User: This minibinder is designed against a luciferase domain-containing protein from Halobacteria.

Starting design: GLGLSNPEFVAYIIYEFMDYADSLLAGYFEDDEEEPRRVEQMTPEERRRRLRRLKRRMERERRELQESGRILSDEELAQLRQELKQMIEEALQ

Target: MENKDTQERGTSREQITEIVSSWPGISVDEGRFNSTSFKLAGREIGHLHPRLADIDYPRSLRNQLIADGLTEQHHAVPEHPNATTFHIESADDIDHVAWLFRLSYLIRVAIQQEVGKGESESVEIDIQKGLDELAPSNTVRNAFEAALVG

This is the structural model for those sequences.
Amino acid sequence: MENKDTQERGTSREQITEIVSSWPGISVDEGRFNSTSFKLAGREIGHLHPRLADIDYPRSLRNQLIADGLTEQHHAVPEHPNATTFHIESADDIDHVAWLFRLSYLIRVAIQQEVGKGESESVEIDIQKGLDELAPSNTVRNAFEAALVG
Amino acid sequence: GLGLSNPEFVAYIIYEFMDYADSLLAGYFEDDEEEPRRVEQMTPEERRRRLRRLKRRMERERRELQESGRILSDEELAQLRQELKQMIEEALQ
Repeated sequence: MENKDTQERGTSREQITEIVSSWPGISVDEGRFNSTSFKLAGREIGHLHPRLADIDYPRSLRNQLIADGLTEQHHAVPEHPNATTFHIESADDIDHVAWLFRLSYLIRVAIQQEVGKGESESVEIDIQKGLDELAPSNTVRNAFEAALVG
Repeated sequence: GLGLSNPEFVAYIIYEFMDYADSLLAGYFEDDEEEPRRVEQMTPEERRRRLRRLKRRMERERRELQESGRILSDEELAQLRQELKQMIEEALQ
């Protein structure tokens, strides 16, 4: 029996898509295998199936997130060193999935800002403010910052 | 969790390995401290050529498995993943 509020506000996938699609520079495409693909500058940050989210990060950040129990290795290809999967069990997971997507988005934008300083394609986001709003643990914050330095 | 038939899941795995190859050979997440030396010794043109050849090989395998209609056991799926990983490792050499 589904929650009445969930049906009135849309499915978990619809709600997450509404959130992620609102972020500057994100384009949304229909992906393979009944997924919604989110891209930044033509490169996918992740995609969303009805009951799970596959989200990419730099290797060190991905490994830290898994070590901290915030997400899991990719459900079909655990060998993929950038990929994670979070299984969506209920609408209570929406905020966490949005958090995970935001982290991926911020690290991708931050990398683009470092490489493309002075380039017109950079999204203008205050990365430190965005990261502070996510309020990650110290281990995740350190991994995020380490991924920027290389 | 995706509701895919076994052959569809096989195709899904192969497509995900193509994405994995893209991230490694195209350098989407550059980690200079962990980047393999072999990739650093390649020109961008050589890297793209190896990537294109690798993806053609994976697509050929995907097509053959799809046309066969085979149902792969869990053990066969694990072997497929190892074979695809080996293809990537060979392309990096």

How does it sit?

Model: Every structure and every effect on binding described here is computed, not measured. The binder's first helix lies across the target, with Tyr12 nestled against target Phe33, His74, His75 and Ala76 and hydrogen-bonded to Asp54 and His75. Further along, binder Glu16 lies near target Asp54, and binder Tyr20 rests on target His80 and Pro81. In the following loop, Phe29 meets the target's Tyr57, Pro58, Asn82 and Arg108.

User: Call the best design so far the template. What does the swap Leu4→Val do to it?

Model: This mutant scores level with the template, which stays. Leu4, in the binder's opening loop, touches target Phe33. The shorter valine loses that contact, apparently at little cost.

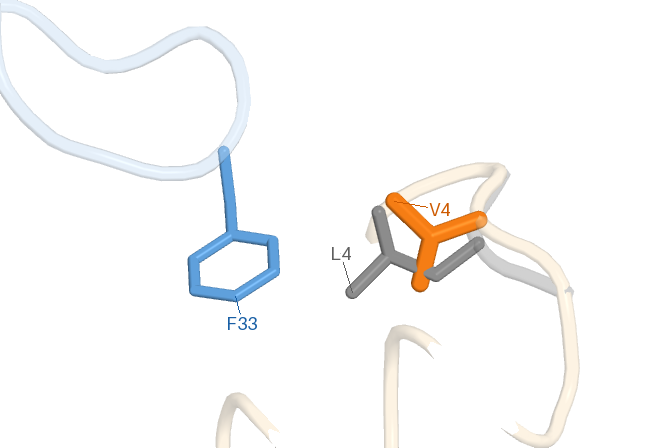
Leu4→Val beside target Phe33, with the old side chain gray, the new one orange and target residues blue. Only one of the repeated predictions is pictured each time, with dashes for its possible hydrogen bonds; some don't hold up in repeat predictions, and the text doesn't count them.

User: What about Leu2→Phe + Tyr15→Arg?

Model: The pair underperforms in silico and is dropped. Phe2 keeps leucine's contacts with target His49 and His75 and adds a backbone hydrogen bond to Asn34, but loses Leu52. On the first helix, Arg15 trades packing against target Arg32 for a salt bridge to Glu44. Either swap could be responsible.

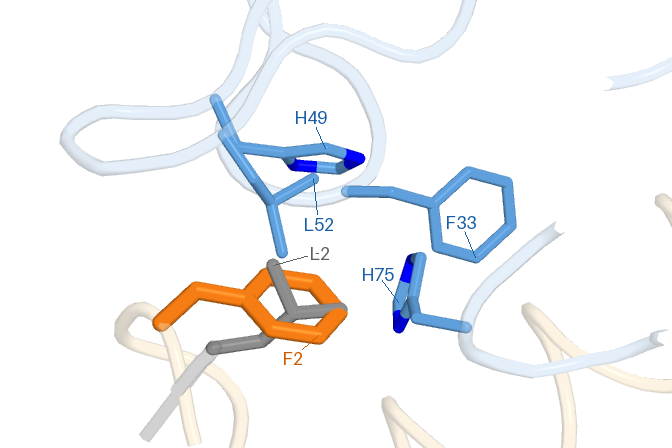
Leu2→Phe with target Phe33, His49, Leu52 and His75.

User: And Tyr28→Glu?

Model: It scores above the template and replaces it. The tyrosine in this binder loop simply leans on target Arg43. Glutamate keeps that contact and forms salt bridges with both Arg43 and Arg108, suggesting that this positive patch prefers an acidic partner.

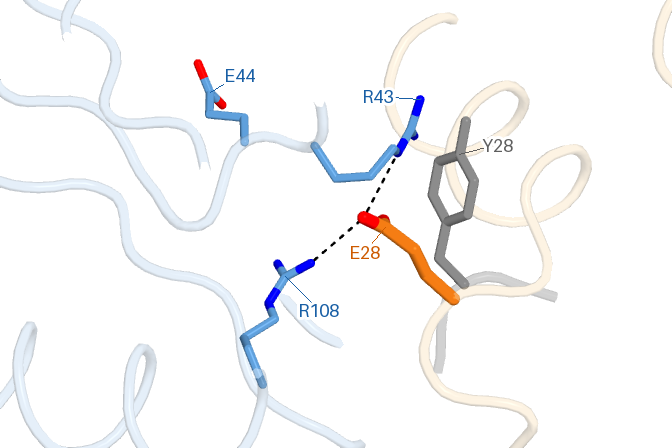
Tyr28→Glu with target Arg43, Glu44 and Arg108.

User: How does Phe29→Glu fare next door?

Model: It is predicted to be severely damaging, so phenylalanine stays. The ring lies against target Tyr57, Pro58, Asn82, Arg108 and Ile111, whereas glutamate finds no lasting partner and the binder shifts position. A charged group is probably a poor substitute for that broad nonpolar surface.

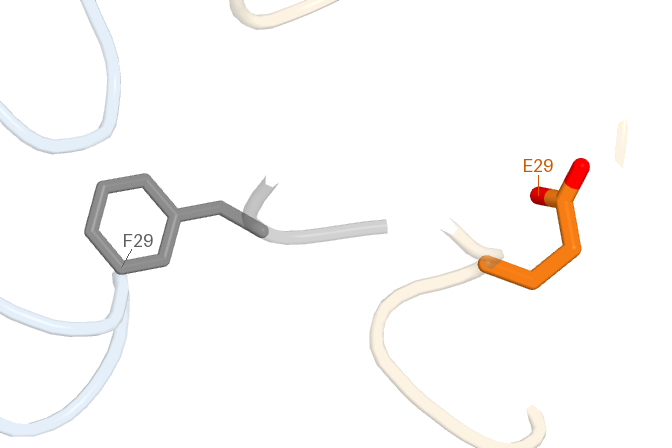
Phe29→Glu, with the old binder laid onto the new pose and no target residue near enough to draw.

User: What happens with Tyr15→Asp + Phe17→Val?

Model: The mutant scores below the template and is set aside. Asp15 still touches target Arg32 and Phe33, adding a salt bridge to the arginine, and Val17 still reaches target Val77. However, binder Ile13, Glu34 and Arg81 lose contacts. The smaller side chains may loosen the fit, though their effects cannot be separated.

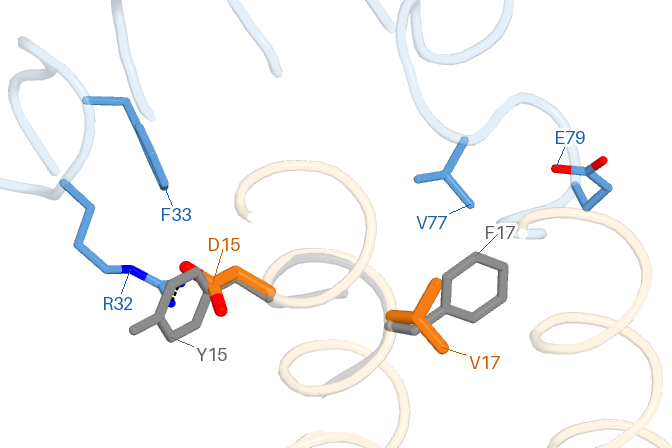
Tyr15→Asp + Phe17→Val with target Arg32, Phe33, Val77 and Glu79.

User: And Asp31→Trp + Glu34→Trp?

Model: Together they underperform badly in silico, and neither is kept. Loop position 31, previously without a steady partner, now touches target Pro58 and Ile111. On the second helix, position 34 exchanges a salt bridge to target Arg59 for contact with Pro81. Meanwhile binder Phe29 loses target Tyr57 and Pro58, so the bulky rings may be displacing a more valuable one.

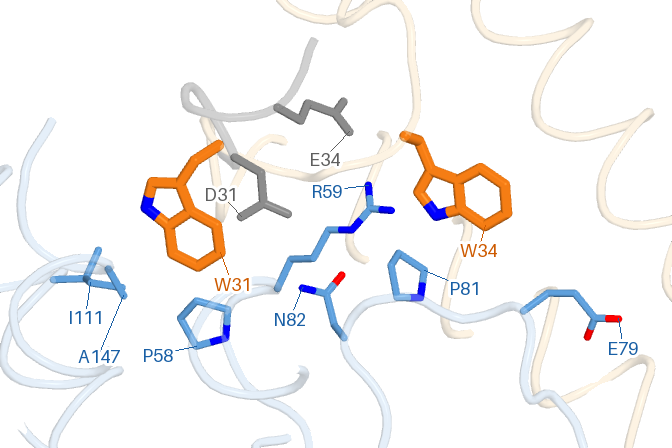
Asp31→Trp + Glu34→Trp with target Pro58, Arg59, Pro81 and Ile111.

User: What does Phe29→Asn do?

Model: It scores far below the template and is discarded. Asparagine gives up the ring's packing and only grazes target Arg43 and Gln112, while binder Glu28 loses its bridge to target Arg108. Since a neutral polar residue suffers too, the missing ring is a likelier cause than charge alone.

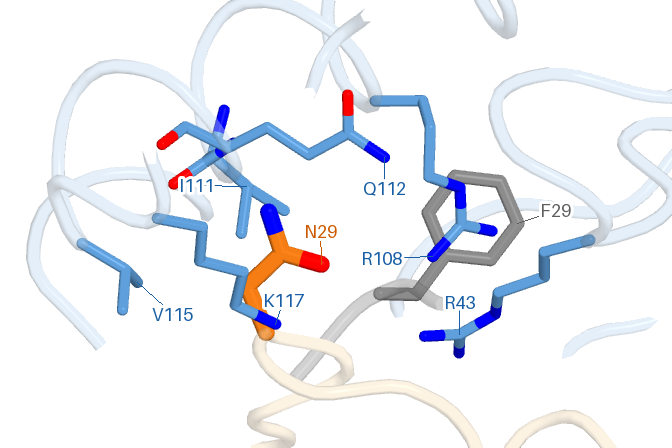
Phe29→Asn, with the old binder laid onto the new pose, near target Arg43, Arg108, Ile111 and Gln112.

User: How about Tyr20→Trp?

Model: This swap is predicted to be advantageous and joins the template. Tryptophan retains tyrosine's contacts with target His80 and Pro81 and extends to Glu79. Its larger ring probably lets the first helix cover more of this target loop.

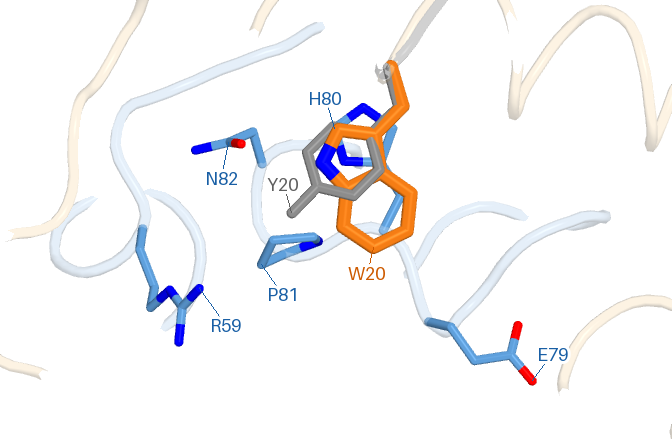
Tyr20→Trp with target Glu79, His80 and Pro81.

User: What comes of Glu16→Thr + Pro36→Arg?

Model: The mutant outperforms the template in silico, and both swaps carry forward. Glu16 touches target His74 and Val77 but puts a negative charge near Asp54. Threonine keeps the Val77 contact and carries no charge. Elsewhere, binder Tyr12 gains a hydrogen bond to target His49, and binder Asp22 a salt bridge to target Arg43. Relief of repulsion is a plausible reason, but position 36, which has no steady target contact before or after, could contribute through the second helix.

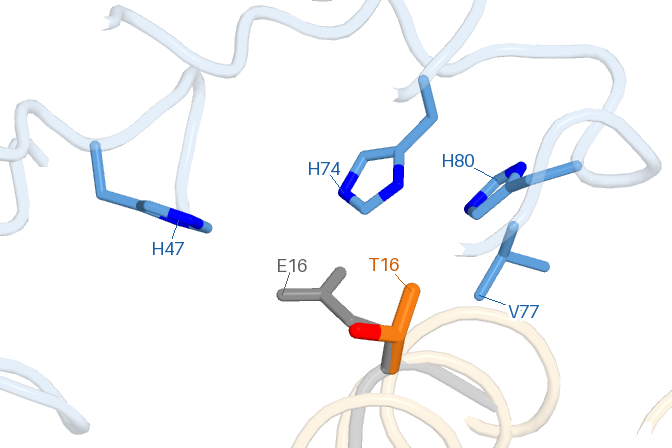
Glu16→Thr with target His47, His74, Val77 and His80.

User: And Asp22→Glu?

Model: It is predicted to be tolerated, with no gain, so Asp22 remains. Either acid reaches from the first helix to pair with target Arg43, and the extra length seems unimportant.

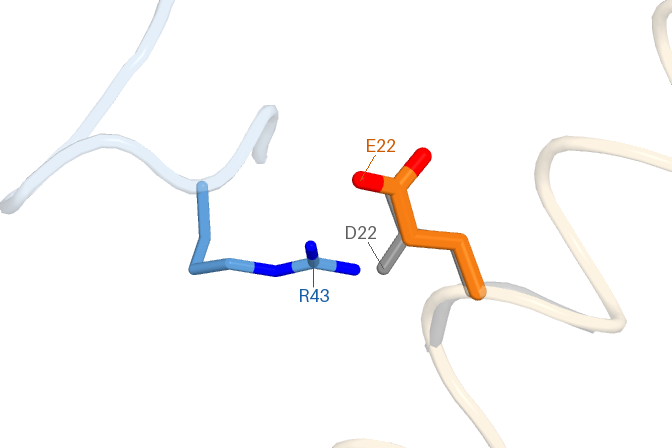
Asp22→Glu with target Arg43.

User: What about Arg81→Ile?

Model: That mutant scores below the template, which keeps arginine. From the fourth helix, Arg81 lies against target Glu79 and forms a salt bridge with it. Isoleucine merely brushes target Ala76 and Glu79, probably lacking both the reach and the charge for this site.

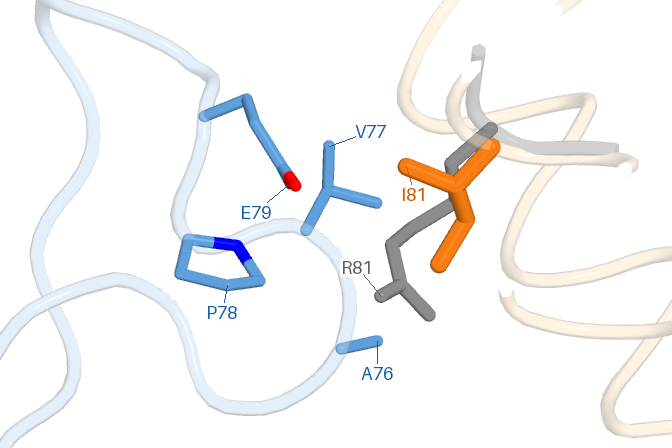
Arg81→Ile with target Ala76, Val77, Pro78 and Glu79.

User: How does Glu28→Asp compare?

Model: It scores about the same, and Glu28 stays. The shorter acid keeps the salt bridge to target Arg43 but loses the packing there and the bridge to Arg108. A negative charge near Arg43 may therefore be what matters most.

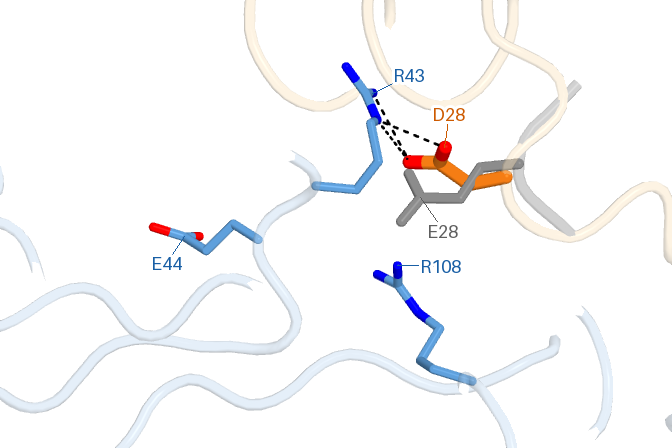
Glu28→Asp with target Arg43, Glu44 and Arg108.

User: And Leu2→Pro + Glu30→Asn?

Model: The pair matches the template in silico and is not adopted. Proline holds on to target His49 and His75 while losing Leu52. Binder loop position 30 makes no lasting contact with either side chain.

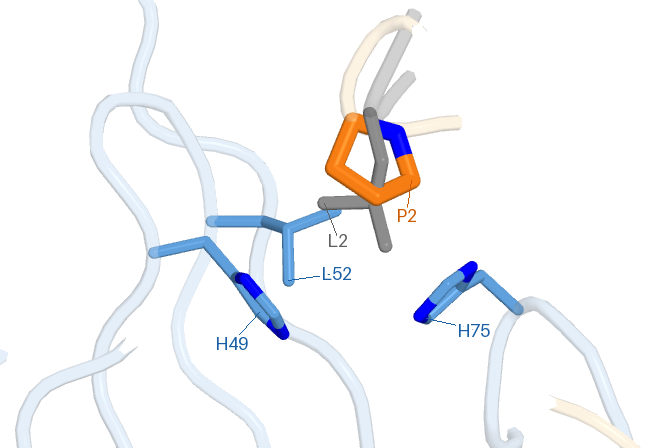
Leu2→Pro with target His49, Leu52 and His75.

User: What does Leu2→Val do?

Model: Its predicted effect is neutral, leaving Leu2 in place. Valine keeps target His49 and Leu52 but lets go of His75. Taken with proline, this suggests that the position need not touch all three.

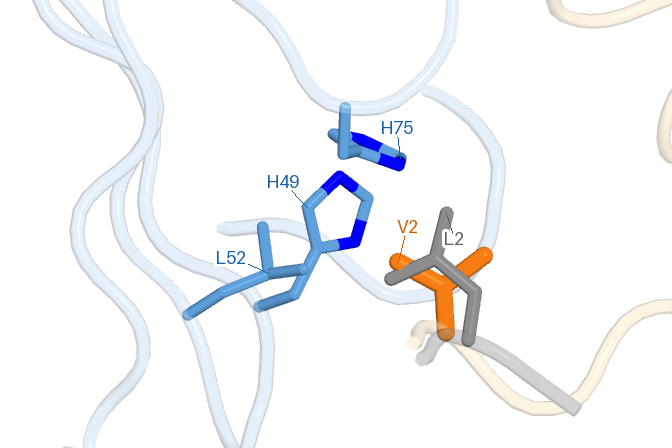
Leu2→Val with target His49, Leu52 and His75.

User: How about Asp31→Leu?

Model: It scores on a par with the template, which is unchanged. In this template, Asp31 sits against target Pro58 and Arg59, hydrogen-bonding to the Arg59 backbone and to Asn82. Leucine only skims Arg59, and the contacts do not explain why that loss costs so little.

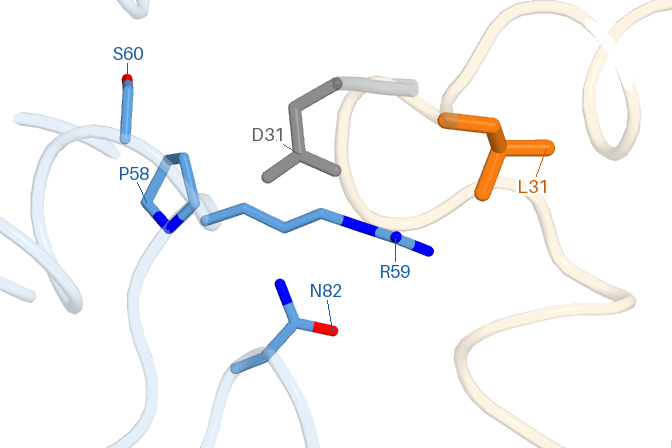
Asp31→Leu with target Pro58, Arg59, Ser60 and Asn82.

User: And Glu8→Asp?

Model: It makes no clear difference in silico, so Glu8 stays. Both acids hardly reach target Phe33 from the first helix, consistent with a position at the edge of the interface.

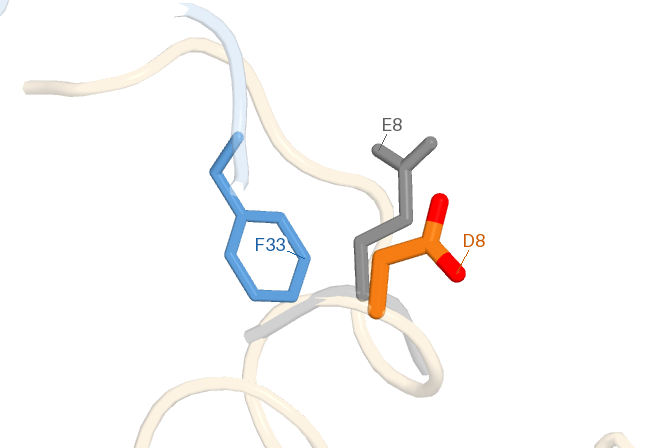
Glu8→Asp with target Phe33.

User: What happens with Tyr15→Ala?

Model: The swap is predicted to be tolerated, though it offers no advantage and is not kept. Alanine loses most of tyrosine's contact with target Arg32 and Phe33, so this ring appears dispensable. The earlier paired swaps involving position 15 may instead suffer from the added charge or from their partners, Phe2 and Val17.

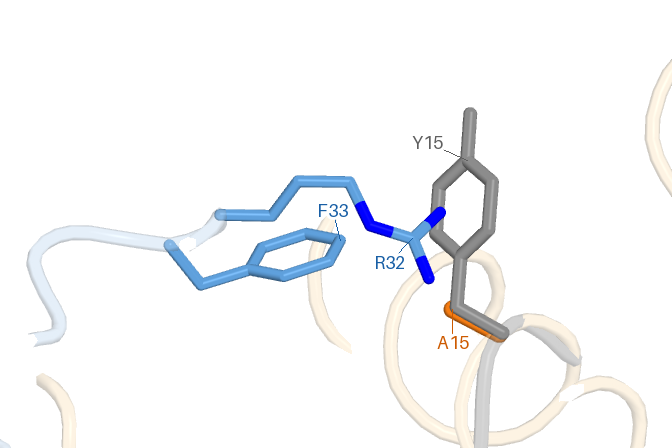
Tyr15→Ala with target Arg32 and Phe33.

User: Which design comes out best overall?

Model: The template carrying Glu16→Thr + Tyr20→Trp + Tyr28→Glu + Pro36→Arg, which scores far above the start and has a confidently predicted interface.

Its sequence: GLGLSNPEFVAYIIYTFMDWADSLLAGEFEDDEEERRRVEQMTPEERRRRLRRLKRRMERERRELQESGRILSDEELAQLRQELKQMIEEALQ

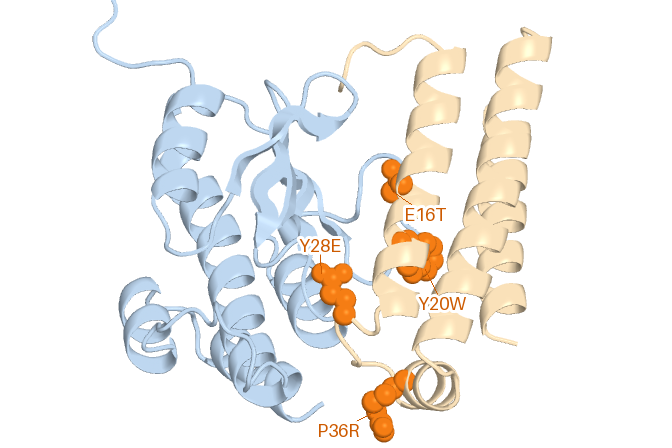
The whole final complex, with the target pale blue, the binder pale orange and side chains that differ from the start as orange spheres.

User: What does this target want from a binder?

Model: The predictions favor large rings at two binder positions: phenylalanine at 29, against target Tyr57 and Pro58, and tryptophan at 20, over target Glu79 to Pro81. Binder Tyr12 also looks central from its contacts, although no mutant tests it.

Around those rings, they favor complementary charges, with an acid at binder position 28 facing target Arg43 and arginine at 81 facing target Glu79. Either acid serves at binder position 22. Uncharged Thr16, replacing an acid near target Asp54, is favored in combination with binder Arg36. Binder positions 2, 4, 8, 15, 30 and 31 allow some variation.

The predictions argue most strongly against polar replacements for binder Phe29 and against paired tryptophans at 31 and 34, whose new contacts come with a loss of Phe29's own packing.